Interviewer: What is the target, and where does the binder sit?

Designer: It is a nucleotide-binding universal stress protein of the UspA family, from Arthrobacter. A 65-residue minibinder pairs one of its strands with a strand near the target's C-terminus and reaches the helices and loops on either side. All structures and binding changes here are computed, not measured in a lab.

Interviewer: The target sequence is: MPEIIVVGVDGTETAARAAEQALRLAQGFGATLHVVTAYEGNKASLHGANYERAVIFGDRQEKAAETARTVAGSLSADGVQVEAFSVVGTPAEALIAHAEEHDASVIVVGNRRMKGLARVLGSVANSVAHEAKCNVYIADTTD

The starting binder is: MKLIEFNDRLALFEFEDGSYLSMKKGGSLNESIKRTRRFFRGFSKEEQRELMSRFKEVLIKMYEN

The predicted pose of the binder on its target:
Amino acid sequence: MPEIIVVGVDGTETAARAAEQALRLAQGFGATLHVVTAYEGNKASLHGANYERAVIFGDRQEKAAETARTVAGSLSADGVQVEAFSVVGTPAEALIAHAEEHDASVIVVGNRRMKGLARVLGSVANSVAHEAKCNVYIADTTD
Amino acid sequence: MKLIEFNDRLALFEFEDGSYLSMKKGGSLNESIKRTRRFFRGFSKEEQRELMSRFKEVLIKMYEN
């Protein structure tokens, strides 16, 4: 089975830069690239009737799926299959769970240096780097 | 590059461009070396040699624990 590389995206240009770096890694590995967008499923802010909650949840899932598909569709490299996914959970939880489910070899996440600070690993990147069972590449997306 | 965290489960590297690599112990040492070499395939041959020398040293230490 081909190796799998996972990258998390959120619709921002900085996440798209991380996805471009993930594509190059997948090409070098001969791997399939999984583009993953997380969405919320268990927020206290989901109030109202069960039907309304189901609609809101489905809308969030569809928006996440569209985000992942849009980013995946913008990527192109010889010999690399690119697939899009939406996964429920916080960004870190979704990436880790997806990577474990698919036995991914690498998770790629973006990280932005905070203005006026030394290099700082953001909370999502820090959580993934420490909690994932596979290797994690944290792409610098500053600019 | 700097090794900024090391224990029996991970080695965390910081590169000069602000990127990081978290390497995990998994599979055989030989498989980990091969996977890491593929990771750096996009770098220049000089960079690949320098990075692989350093990473092999760290991987060997991880597998000794």

Does the binder substitution L10K weaken or strengthen binding?

Designer: It weakens predicted binding, so the starting design remains the running best. L10, on the binder's second strand, rests against target H130. Lysine keeps that contact and adds a hydrogen bond, but binder E14 loses its salt bridge to target R119. A nonpolar side chain may suit this spot better.

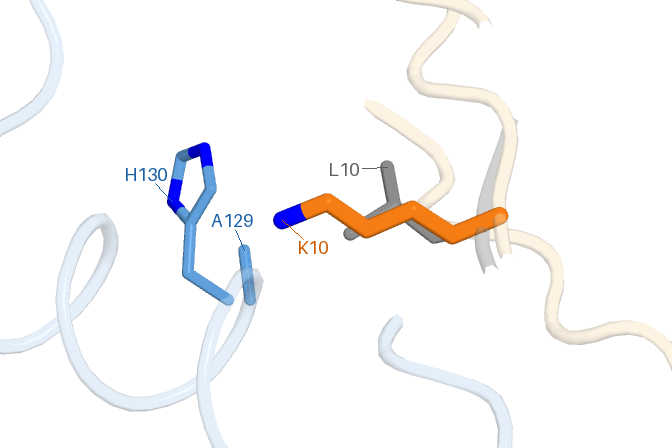
L10K beside target A129 and H130, with the old side chain gray, the new one orange and target residues blue. Throughout, dashed lines are the polar contacts of just the one model drawn; a bond that most other predictions lack is treated as absent in the text.

Interviewer: Is L12E+E14W an improvement or a regression?

Designer: A predicted regression, so both are dropped. On the second strand, E12 hydrogen-bonds to target H130, which leucine only grazes, while W14 lies along target R119, V120 and L121 but gives up the R119 salt bridge. Hydrogen bonds from binder E5 to H130 and from the binder's E16 backbone to R119 also go. Neither substitution can be blamed alone.

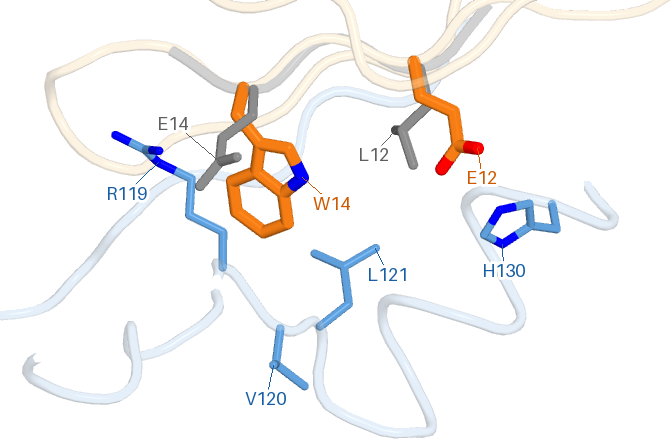
L12E+E14W with target R119, V120, L121 and H130.

Interviewer: Does R35Y compromise binding relative to the running best?

Designer: No, predicted binding matches it, and R35 stays. In this model the arginine, on the binder's first helix, only brushes target F29 and S105. Tyrosine meets target E3 with a hydrogen bond, and binder R41 gains one to the backbone of target G28, with no evident benefit.

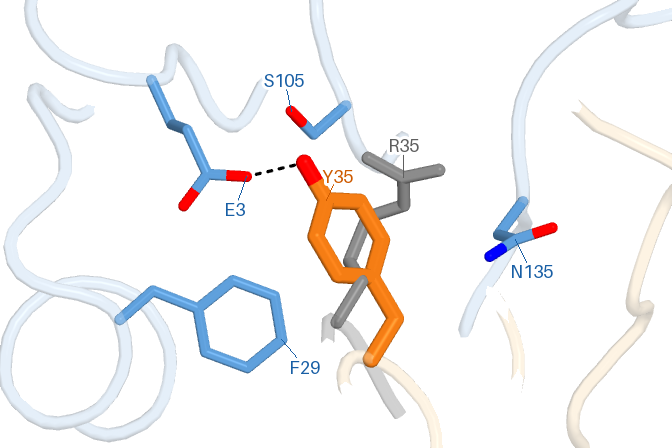
R35Y near target E3, F29, S105 and N135.

Interviewer: Does G26R+Q48L weaken or strengthen binding?

Designer: It strengthens predicted binding, and both carry forward. Binder G26, in a loop, has no lasting target contact, whereas arginine forms a salt bridge with target D103 and a hydrogen bond to the A104 backbone. Binder R38 also gains a bond to the backbone of target F29. Position 48, on the second helix, stays off the interface, so R26 is the likelier contributor, though this step doesn't separate them.

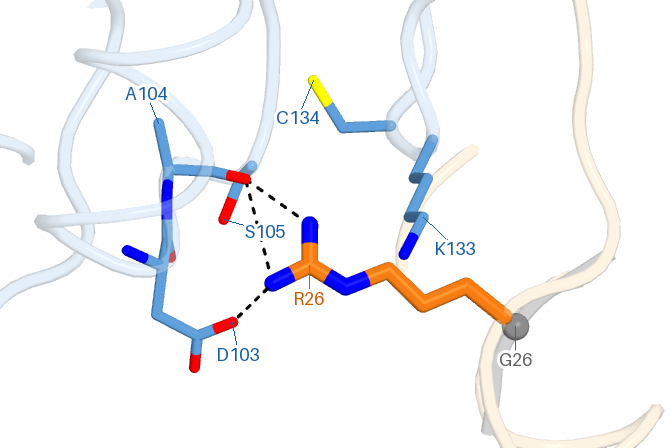
G26R with target D103, A104, S105, K133 and C134.

Interviewer: Is L29E an improvement or a regression over that design?

Designer: A large predicted regression, so leucine stays. Neither residue at this position on the binder's first helix holds a target contact, so contacts don't explain it. A charge may disturb the binder's own hydrophobic packing.

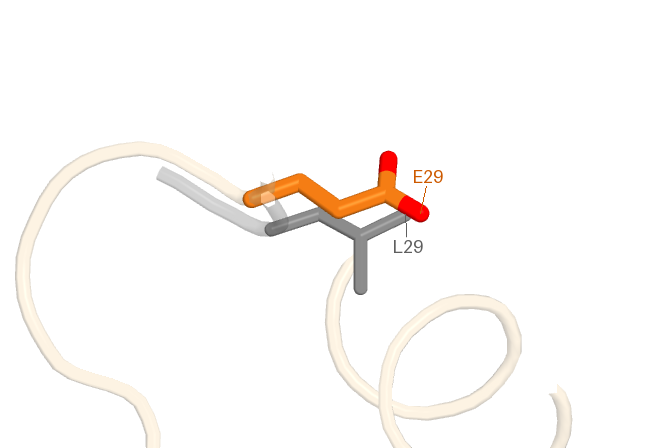
L29E, with no target residue close enough to be drawn.

Interviewer: Does F15L compromise binding?

Designer: No, it is predicted to match the running best, which keeps F15. This second-strand phenylalanine has no persistent target contact in that design, and leucine only skims target R119 and Y137. Binder R38 loses its bond to the target F29 backbone at no apparent cost.

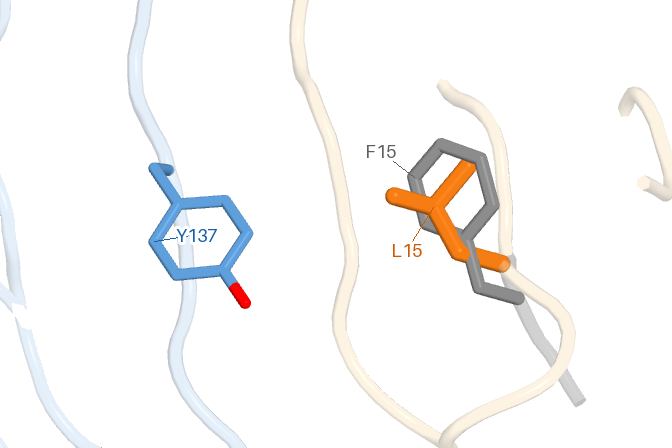
F15L near target Y137.

Interviewer: Does L10F make binding weaker or stronger?

Designer: Stronger in the prediction, and it joins the running best. Like leucine, phenylalanine lies against target H130, but its flat ring may fit the histidine better. Binder R9 also gains a hydrogen bond to the H130 backbone, and binder F39 now touches target N135.

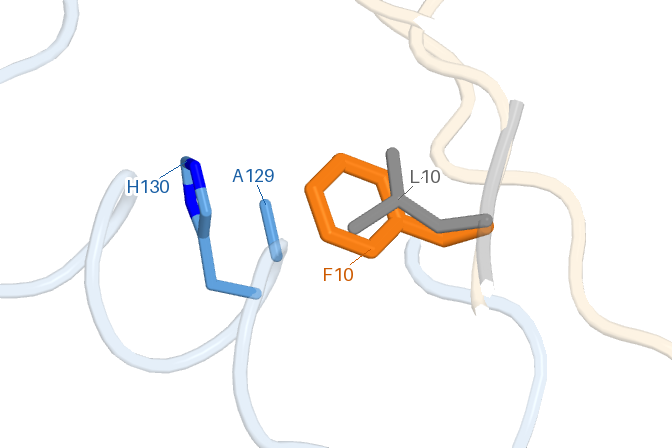
L10F beside target A129 and H130.

Interviewer: For binding, is F15Y an improvement or a regression?

Designer: A large computed regression, so F15 stays. Neither ring steadily touches the target, but contacts disappear elsewhere: binder R26 with the target A104 backbone, binder F39 with target N135, and a salt bridge that binder R35 makes with target E3 in the running best. Since leucine is tolerated, the hydroxyl may be unsettling a nonpolar part of the binder's fold.

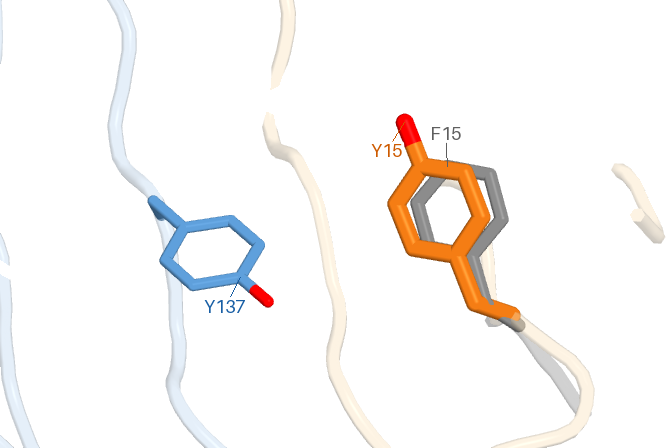
F15Y near target Y137.

Interviewer: Does F10E compromise binding?

Designer: Yes, predicted binding falls, and F10 is kept. Glutamate still touches target H130 and adds a hydrogen bond, but binder E5 loses its own bond to that histidine. Binder R35's salt bridge and binder F39's contact with target V106 go too. Both lysine and glutamate fare poorly here, suggesting that nonpolar cover matters more than a hydrogen bond.

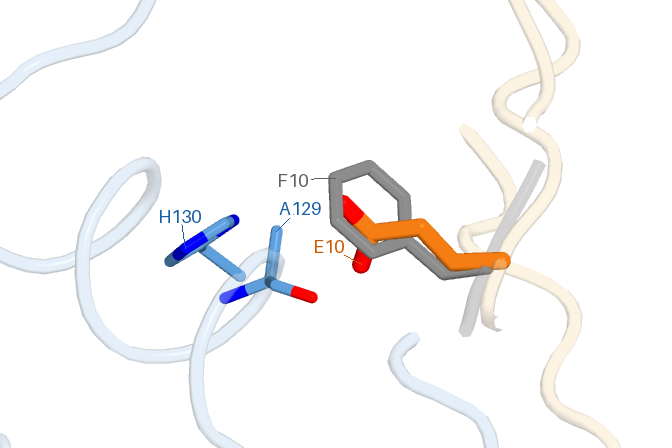
F10E beside target A129 and H130.

Interviewer: Does R41K weaken or strengthen binding?

Designer: Neither; predicted binding is steady, and R41 remains. From a binder loop, arginine leans on target G28 and hydrogen-bonds to its backbone, while the shorter lysine hardly reaches it. That bond appears dispensable.

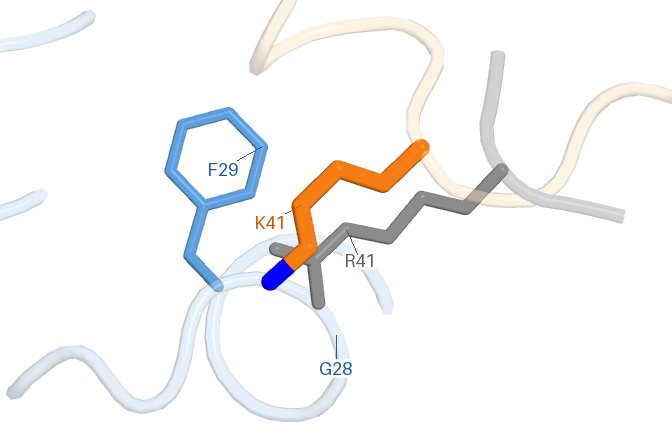
R41K near target G28 and F29.

Interviewer: Is F39Y an improvement or a regression over the running best?

Designer: A regression in modelled binding, so it is dropped. F39, on the binder's first helix, nestles among target L25, F29, V106, N135 and Y137. Tyrosine keeps F29 and V106 and hydrogen-bonds to N135, but loses L25 and Y137. Binder S22 fits less closely against target V136, and binder R35's salt bridge goes. This largely hydrophobic patch probably accommodates the hydroxyl poorly.

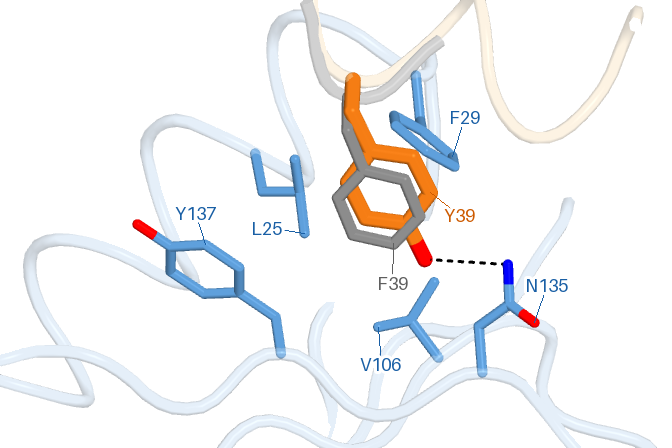
F39Y among target L25, F29, V106, N135 and Y137.

Interviewer: Does L21R compromise binding?

Designer: Yes, severely in the prediction, so L21 stays. On the binder's third strand, which pairs with the target, leucine only grazes target N135 and V136. Arginine presses against target Y137, and binder S19 loses its hydrogen bond to that tyrosine. Binder R35's salt bridge and binder F39's contact with target L25 also vanish. A long, charged side chain probably crowds this junction.

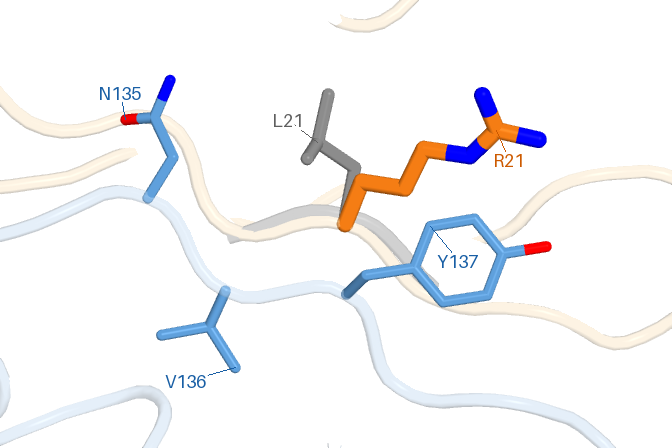
L21R with target N135, V136 and Y137.

Interviewer: Does F39I weaken or strengthen binding?

Designer: It strengthens predicted binding and carries forward. Isoleucine keeps the contacts with target V106 and N135 while giving up L25, F29 and Y137, so the contacts alone don't explain the gain. A compact, nonpolar side chain may let the helix settle better than either aromatic ring does.

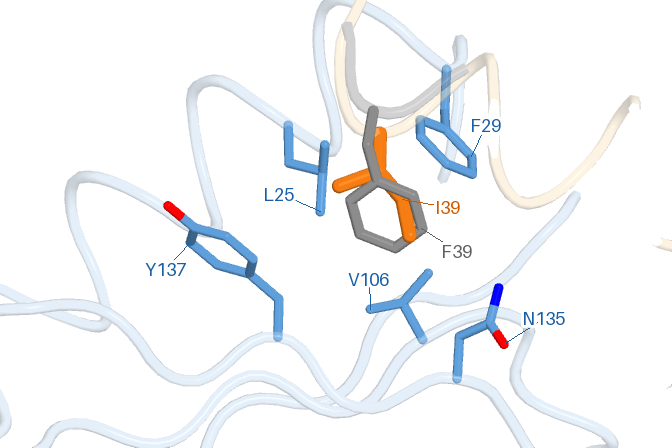
F39I among target L25, F29, V106, N135 and Y137.

Interviewer: Is Y20F an improvement or a regression?

Designer: Neither; it is predicted to perform on par, and Y20 stays. From the third strand, either ring lies against target L121 and I138, with the same backbone hydrogen bond to I138. The hydroxyl seems to add little.

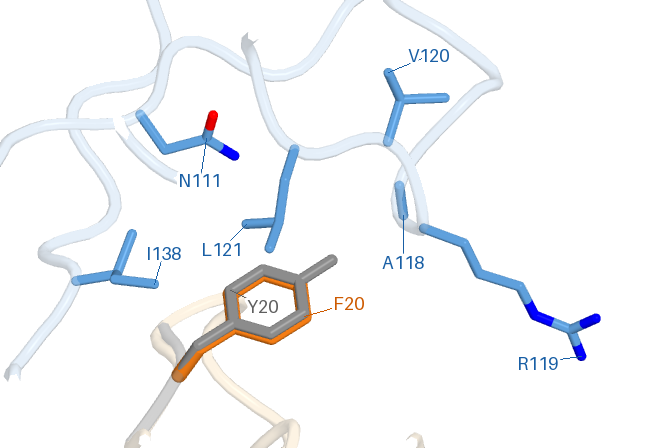
Y20F with target N111, A118, R119, V120, L121 and I138.

Interviewer: Does G42V+R54L compromise binding relative to the running best?

Designer: Yes, predicted binding is weaker, and neither is kept. Binder G42, in a loop, has no stable target contact, while valine touches target R24, L25 and G28 and bonds to R24 through its backbone. Binder F43 reaches target Q21, and binder I39 trades target N135 for L25 and F29. Position 54, on the second helix, stays off the interface. This step alone can't assign the loss.

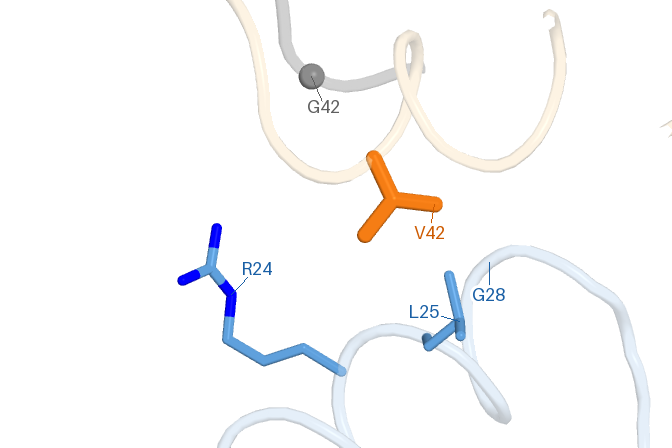
G42V near target R24, L25 and G28.

Interviewer: Does G42V alone weaken or strengthen binding?

Designer: It weakens predicted binding even without R54L, so G42 stays. Valine again meets target R24 and L25, binder F43 touches target Q21 and R24, and binder I39 swaps target N135 for F29. Glycine may permit a turn that valine distorts, shifting the neighbouring helix despite the added contacts.

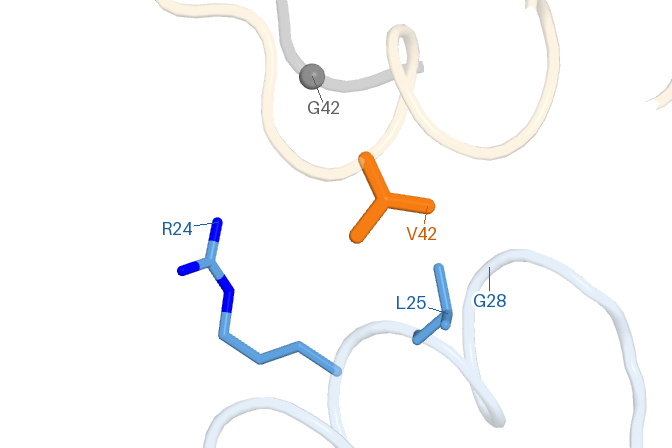
G42V on its own, beside target R24, L25 and G28.

Interviewer: Which design is best overall?

Designer: The one carrying L10F+G26R+F39I+Q48L. Its predicted binding is far better than the starting design's, and its interface is modelled with confidence.

Its sequence is: MKLIEFNDRFALFEFEDGSYLSMKKRGSLNESIKRTRRIFRGFSKEELRELMSRFKEVLIKMYEN

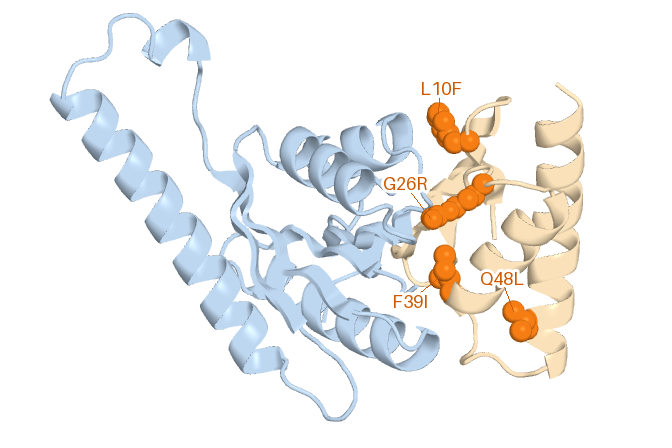
The whole final complex, with the target pale blue, the binder pale orange and the side chains changed by L10F+G26R+F39I+Q48L as orange spheres.

Interviewer: What does this target want from a binder?

Designer: The predictions favor a paired strand at the centre, with the backbones of binder Y20 and S22 bonded to target I138 and V136. Either tyrosine or phenylalanine serves at 20. Alongside, binder S19 hydrogen-bonds to target Y137, and binder K24 to the backbone of target A129 and A132.

Around that strand, they favor an aromatic ring at binder position 10 against target H130, and a compact hydrophobic residue at 39 against target V106 and N135. Charged binder residues complete the interface: E5 meets target H130, E14 meets target R119, R35 and R38 meet target E3, and R26 meets target D103, though its benefit is seen only together with Q48L.

They disfavor charge at binder position 10, arginine at 21, glutamate at 29, tyrosine at 15 or 39, valine in place of G42, and the pair L12E+E14W. A new contact often fails to improve predicted binding when existing ones are lost, and residues that hardly touch the target can still matter greatly, probably by holding the binder in shape.